# Tuning a nanobody against an N-acetyltransferase

The target is an N-acetyltransferase from Actinomycetes.

Target sequence: MTSQGTEESGTSDVSVTNDEAGQQYTASLDGESVGTAAYERSGDSIVFTHTVVEPAAEGRGVGSALVRHALDEAREQQLTVVPKCQFVAAYIERHPEYQDLTN

Starting nanobody, numbered sequentially: QVQLVESGGGLVQAGGSLRLSCTASGRISSNYIIAWFRQAPGKERDRVSAILLYNDKTWYHDSVKGRFTISRDNAKNTVYLQMNSLKPEDTAVYYCAARDAAYDGGDEYYDYWGQGTQVTVSS

The two are predicted to dock like this:
């Protein structure tokens, strides 16, 4: 399966970083924080607990950008994903390429 | 199934105050945002204020900052909008709505909507 998808232009403005001290991924648009995906580490597992998109940034793909970045990093670090956050769980259900992370 | 019911609207003179209530008929996950919207005739619907149930983080539209306060009473399953220093331009139907905090599709991704309560501010 190729890494190219239909999302390439729709999420190019959203920047996601891992704020390890705060235990959350942070999304930015134009230098402003617009969303977070909080997590807890437990051994070789990463537990996603809350995903929040700022109301002013609704409709701009922020939630999807957060989750995609976080799941890609979890794969790179060989972590098992525990999606306690309903949004993350639903994202994995819709994107089969990430389903093996919950085993 | 959750139903949202607004109350507290009415007619008030400019400079006056009203408190709107939004009561849920069932449990809403703490991962939800409850927002107040308003819509005047012929205008687009605007999000006025919002509160994240998880930690009570709040947001306000610039036109209402300092005048409106959103709050909630978890025991009563109710969110309030205290509206002070009301102006004629605040006249609208006010709606409460609820969405998952992560969903980012604008108004169309709000899972639950109230039927609205009319606020009329006379000059």
């Amino acid at each position: 399966m190729t890494s190219q998808g239909t999302e390439e232009s729709g999420t190019s403005d959203v920047s996601v970083t891992n704020d390890e001290a705060g235990q959350q991924y942070t999304a930015s648009l134009d230098g402003e924080s617009v969303g977070t995906a909080a997590y807890e580490r437990s051994g070789d597992s990463i537990v996603f607990t809350h995903t929040v998109v700022e109301p002013a940034a609704e409709g701009r793909g922020v939630g999807s950008a957060l989750v995609r970045h976080a799941l890609d990093e979890a794969r790179e670090q060989q972590l098992t994903v525990v999606p306690k956050c309903q949004f993350v769980a639903a994202y994995i259900e819709r994107h089969p390429e990430y389903q093996d992370l919950t085993n | 199934q959750v139903q949202l019911v607004e109350s507290g609207g009415g007619l008030v003179q400019a400079g006056g105050s009203l408190r709107l209530s939004c009561t849920a008929s069932g449990r809403i996950s703490s991962n939800y945002i409850i927002a107040w919207f308003r819509q005047a005739p012929g205008k687009e619907r605007d999000r006025v204020s919002a509160i994240l149930l998880y930690n009570d983080k709040t947001w306000y539209h610039d036109s209402v900052k300092g005048r409106f306060t959103i709050s909630r009473d978890n025991a009563k399953n109710t969110v309030y909008l205290q509206m002070n220093s009301l102006k004629p331009e605040d006249t609208a139907v006010y709606y409460c709505a609820a969405r998952d905090a992560a969903y980012d599709g604008g108004d169309e991704y709000y899972d639950y909507w109230g039927q609205g309560t009319q606020v009329t501010v006379s000059s």

Every structure and binding outcome here is computed, and none has been measured.

## The target's strand and neighboring loops

Our first trial is L52V+G105S+Y110H, and the variant is predicted to bind more weakly than its parent, the starting nanobody. Binder position 52 still touches target V52, and 105 had little contact to lose. But H110 gives up the tyrosine's hydrogen bond and packing with target E58, a plausible cost. We keep the parent.

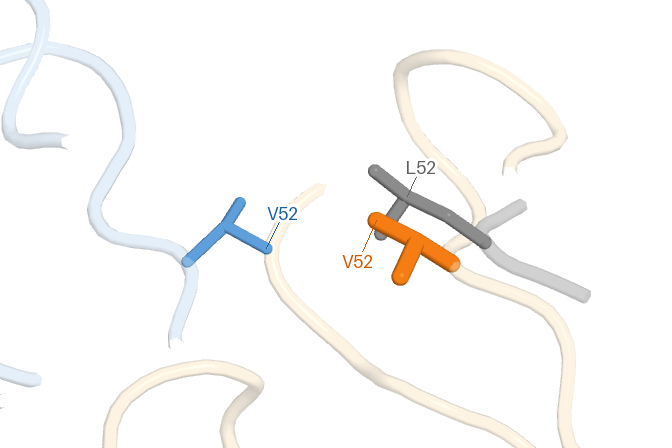
L52V beside target V52, with the old side chain gray, the new one orange and the target blue. Each close-up shows one of several predicted models, with close polar atoms joined by dashes; only those that persist from model to model count as bonds in the text.

With S30D+N31Q+L52I installed, we expect a far superior binder. D30 now hydrogen-bonds to target H50. The longer Q31 reaches the backbone of target K84 and Q86, while I52 stays against target V52. The new polar contacts probably help, though the mutations arrive together. This becomes the parent.

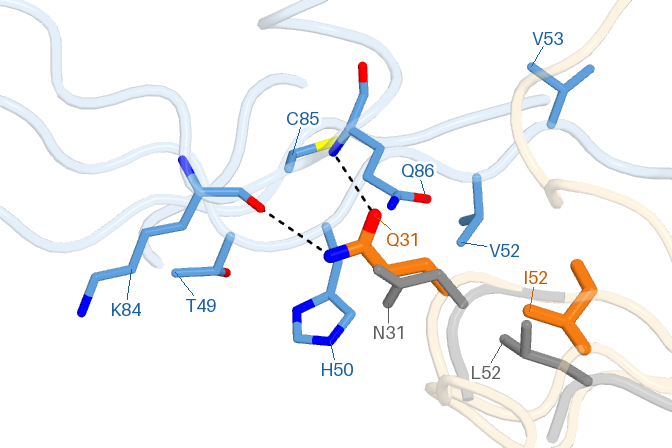
N31Q and L52I near target H50, V52 and K84 through Q86.

With D30H+R99N in place, predicted binding falls sharply. H30 only grazes target H50, and N99 loses the arginine's salt bridge to target E58. Two separate anchors go at once, so the parent stays.

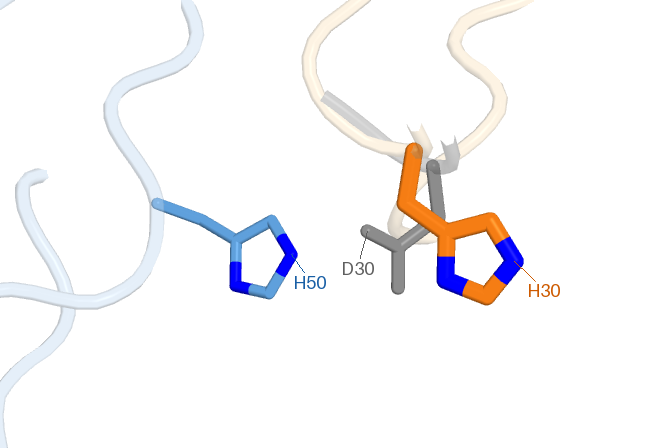
D30H beside target H50.

The modeled complex suggests that A101F+G106K greatly loosens binding. The variant cannot be placed reliably, so we reason from the parent. There, A101 lies against target V52 and forms a backbone hydrogen bond with target V53. So close an approach may leave no room for a ring.

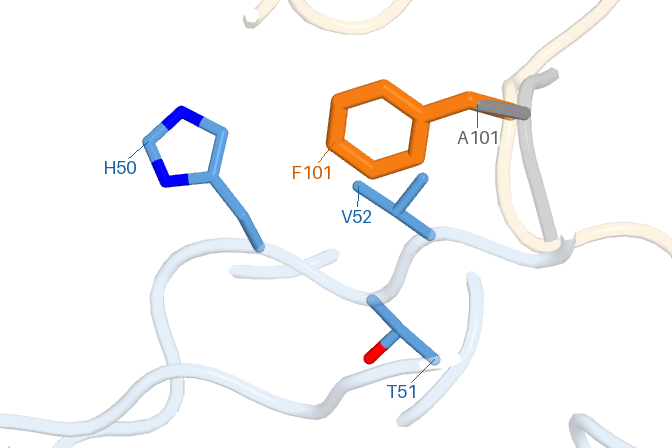
A101F with target H50, T51 and V52.

## CDR3 and its surroundings

G106S+E108L appears, in the prediction, to improve binding. S106 merely brushes target G59, and position 108 has no lasting contact before or after. Binder D104 gains packing against target G61, but the contacts offer no clear explanation. We carry both mutations forward.

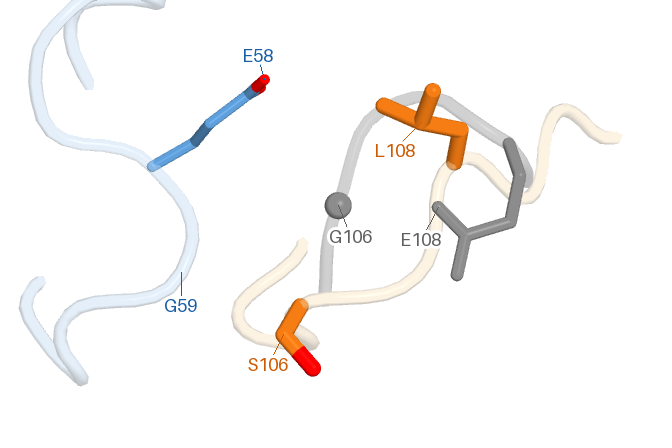
G106S and E108L with target E58 and G59.

The predicted effect of I51L+Y109I+Y110D is positive. I109 settles against target Q86, F87 and A90, where the tyrosine had no stable hold, while L51 and D110 make no steady contact. An aliphatic side chain plausibly suits this largely nonpolar helix face. In this new parent, binder L108 also lies against target F87, A90, Y91 and R94.

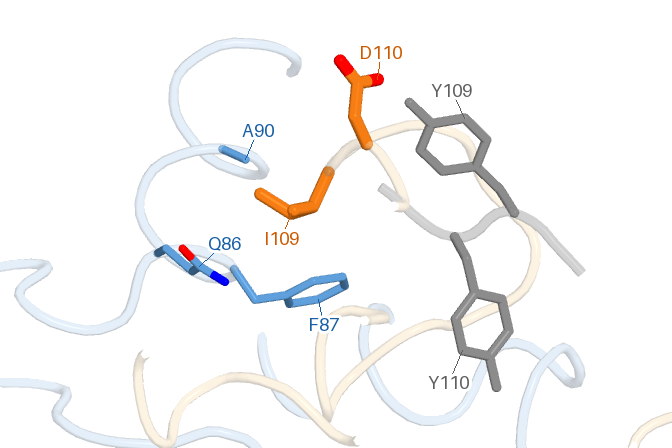
Y109I and Y110D with target Q86, F87 and A90, the old binder overlaid on the new pose.

So, A102L+L108D+I109L versus the parent: the variant is predicted to bind far more weakly. No dependable pose emerges. Leucine may crowd the spot where A102 meets target T51 and F87, and D108 would bring charge to a nonpolar patch.

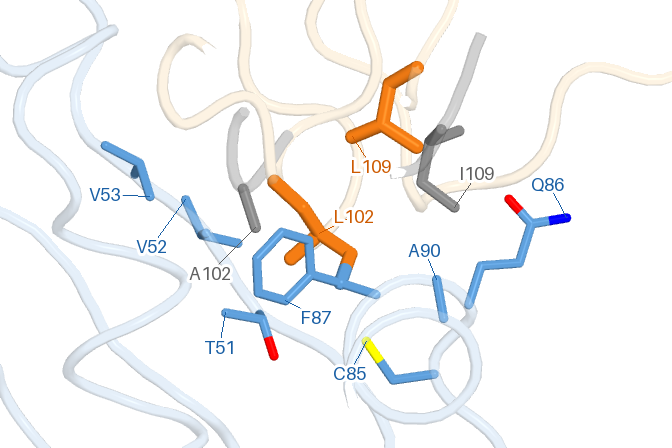
A102L and I109L near target T51, F87 and A90.

With Q31T+D100L installed, we expect a much poorer binder. Q31 reached the backbone of target T49, K84 and Q86, but the shorter threonine bonds only to Q86. L100 still touches target F87, yet cannot supply the aspartate's hydrogen bond to target Q86. Packing seems a poor substitute here.

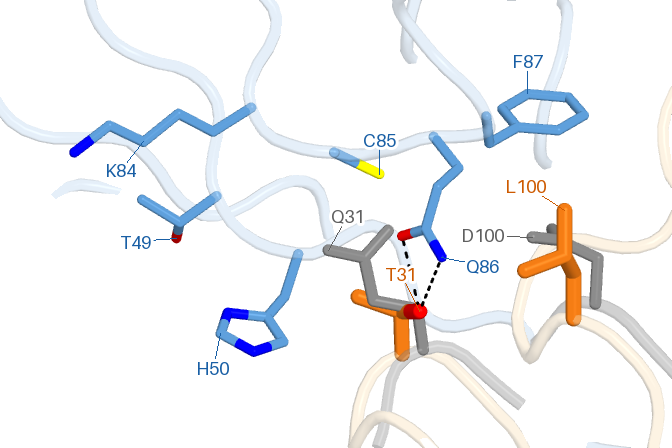
Q31T and D100L among target T49, K84, Q86 and F87.

With I52L+Y54R+A102L in place, computed binding drops steeply, and the docking becomes uncertain. Leucine at 52 was accommodated in the starting design, so suspicion falls on the other two. Y54R removes a ring from target H50 and V52, and A102L again enlarges a closely held alanine.

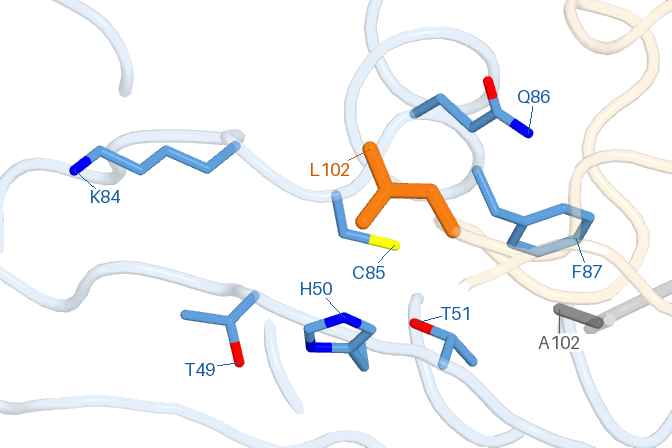
A102L near target T51 and F87, the variant overlaid on the parent's pose.

Modeling suggests that I52Y+S106P+L108E loosens binding considerably. Y52 adds a hydrogen bond to the backbone of target V53, and P106 stays out of contact. But E108 gives up nearly all of the leucine's helix packing, and binder Q31 trades its backbone partners for target T51. Those losses apparently outweigh the gains.

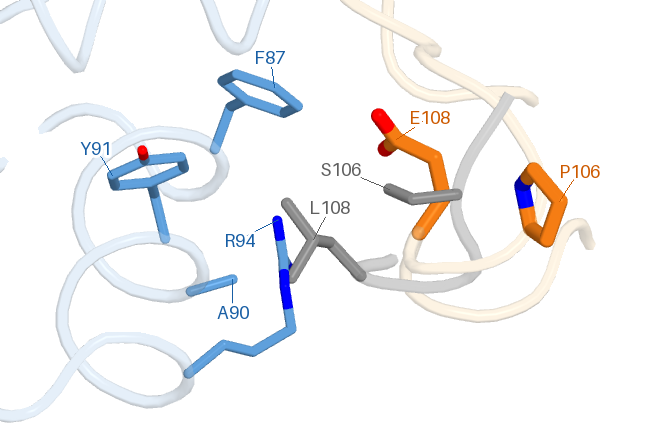
L108E and S106P with target F87, A90, Y91 and R94.

D30N+D100N+D104N appears to impair modeled binding. Each swap removes a charge while roughly preserving shape. N30 still hydrogen-bonds to target H50, and N104 bonds along target G61 through S64. However, N100 loses its bond to target Q86, and binder D107 loses its salt bridge to target R94. Either could contribute.

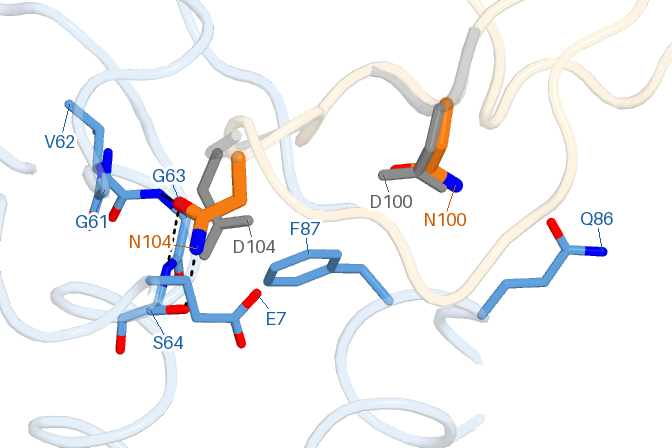
D104N and D100N near target G61, S64, Q86 and F87.

The computed effect of Q31T+L108E is negative. Threonine again lets go of the backbone at target T49 and K84. E108 forms a salt bridge with target R94, but leaves target F87, A90 and Y91. The new charge pair seems too little compensation.

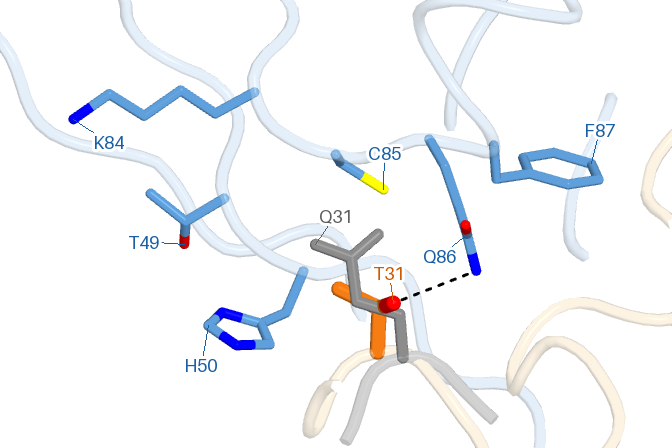
Q31T beside target T49, K84, C85 and Q86.

## Across the strand and helix faces

Now W59V+A101Y+L108W versus the parent: predicted binding is far weaker, with no trustworthy arrangement of the complex. Valine replaces the broad ring that covered target P55, while binder positions 101 and 108 both grow. Crowding at 101 is again plausible, but we cannot separate the three.

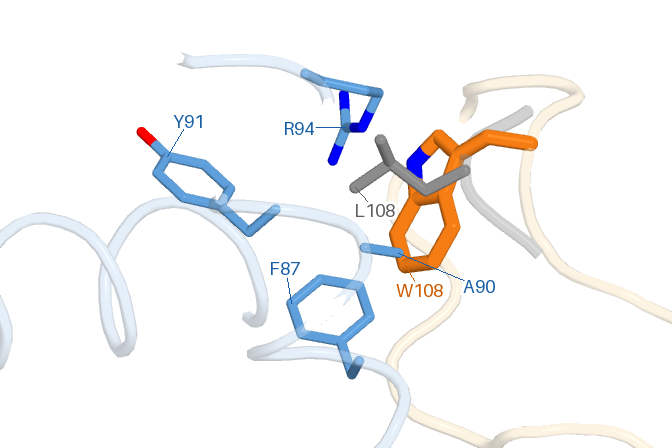
L108W with target F87, A90, Y91 and R94.

With A50G+K57E+L108F installed, we expect an inferior binder. G50 loses contact with target P55, and E57 puts a negative charge near target E54. Of the leucine's helix partners, F108 keeps only target R94, which suggests that shape matters as well as hydrophobicity.

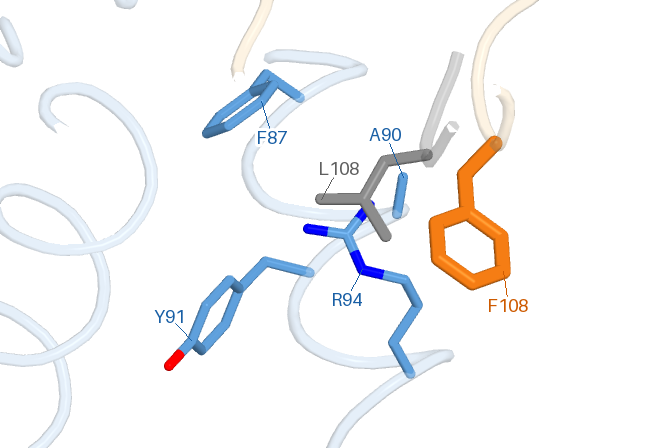
L108F with target F87, A90, Y91 and R94.

With Y32L+Y54F+D100S in place, predicted binding falls a long way. F54 preserves the packing against target H50 and V52. The likelier trouble is at target Q86, which loses both the ring of binder Y32 and the hydrogen bond from binder D100.

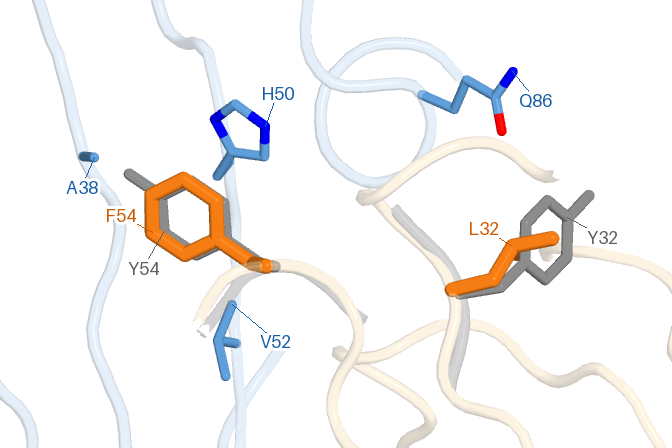
Y54F and Y32L near target H50, V52 and Q86.

The model suggests that Y54I+A101R+I109L severely loosens binding. Without a reliable pose, we can only infer why. Arginine may not fit where A101 hugs the target strand, and the other mutations reshape side chains that rested on target H50 and F87.

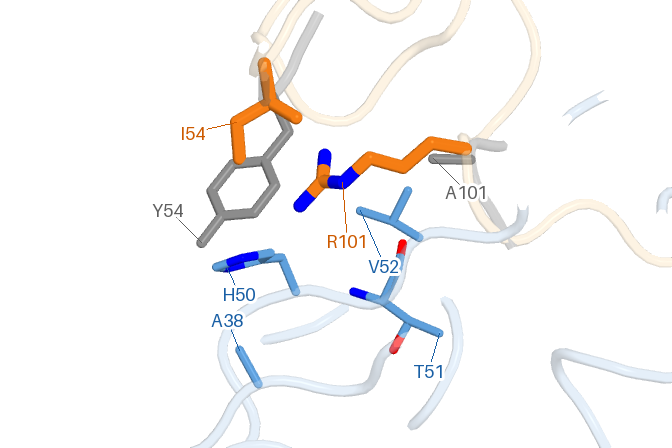
A101R and Y54I with target A38, H50, T51 and V52.

R99I+D100M appears to impair predicted binding. I99 forfeits the salt bridge to target E58, and M100 rests against target Q86 and F87 without the aspartate's hydrogen bond. Binder D104 and S106 pick up contacts with target R94, apparently too little to compensate.

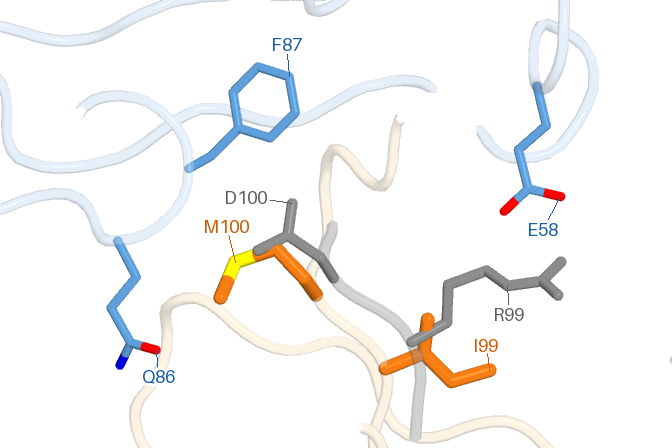
D100M and R99I with target E58, Q86 and F87.

The predicted effect of Y54L+A101M+D104L is strongly negative, and the binder's placement is unresolved. Once more position 101 grows and position 54 loses its ring. Leucine also lacks the polar side chain that D104 offered near target S64.

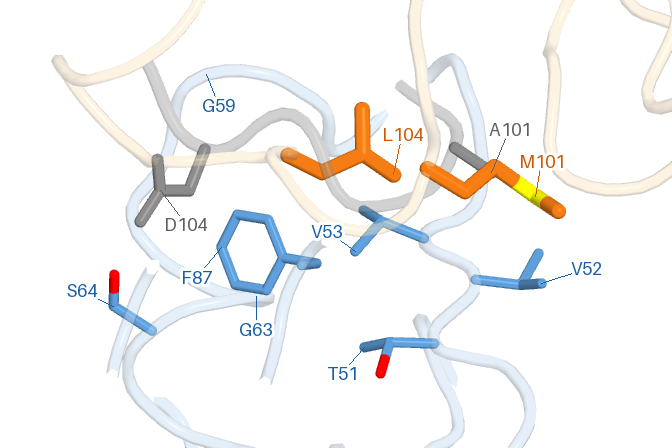
D104L and A101M near target V52, V53, S64 and F87, the variant overlaid on the parent's pose.

## The whole interface

Our best design combines S30D+N31Q+L52I, G106S+E108L and I51L+Y109I+Y110D. It is predicted to bind far better than the start, with a confidently modeled interface.

Final sequence: QVQLVESGGGLVQAGGSLRLSCTASGRISDQYIIAWFRQAPGKERDRVSALILYNDKTWYHDSVKGRFTISRDNAKNTVYLQMNSLKPEDTAVYYCAARDAAYDGSDLIDDYWGQGTQVTVSS

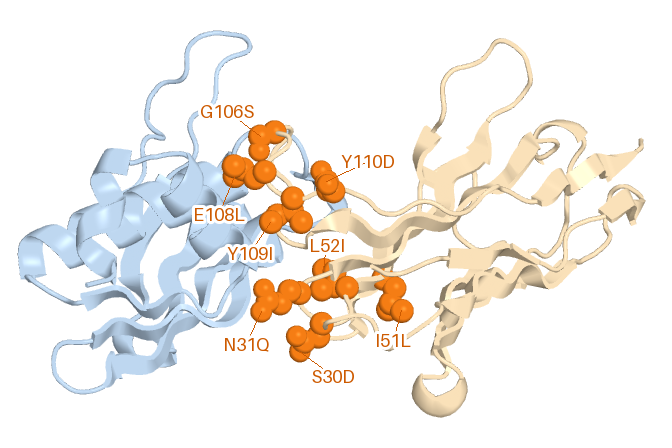
The final complex, with the target pale blue, the binder pale orange and the mutated side chains as orange spheres.

So what does this target want? In CDR1, the predictions favor polar reach: D30 at target H50, and Q31 spanning the backbone at target T49, K84 and Q86. Binder Y32 and D100 add packing and a hydrogen bond at that same Q86.

Along the target's strand and P55, they favor nonpolar cover from binder A50, I52, Y54 and W59, with small alanines at 101 and 102. Binder R47 and R99 pair with target E58, D104 bonds to target G61 and S64, and D107 pairs with target R94. On the target helix around F87, the preference is for the binder's aliphatic L108 and I109.

The predictions argue against enlarging binder positions 101 or 102, shortening Q31, replacing R99 or D100, or putting a charge or a ring at 108. Every trial changes several residues, so each preference remains an inference from combinations.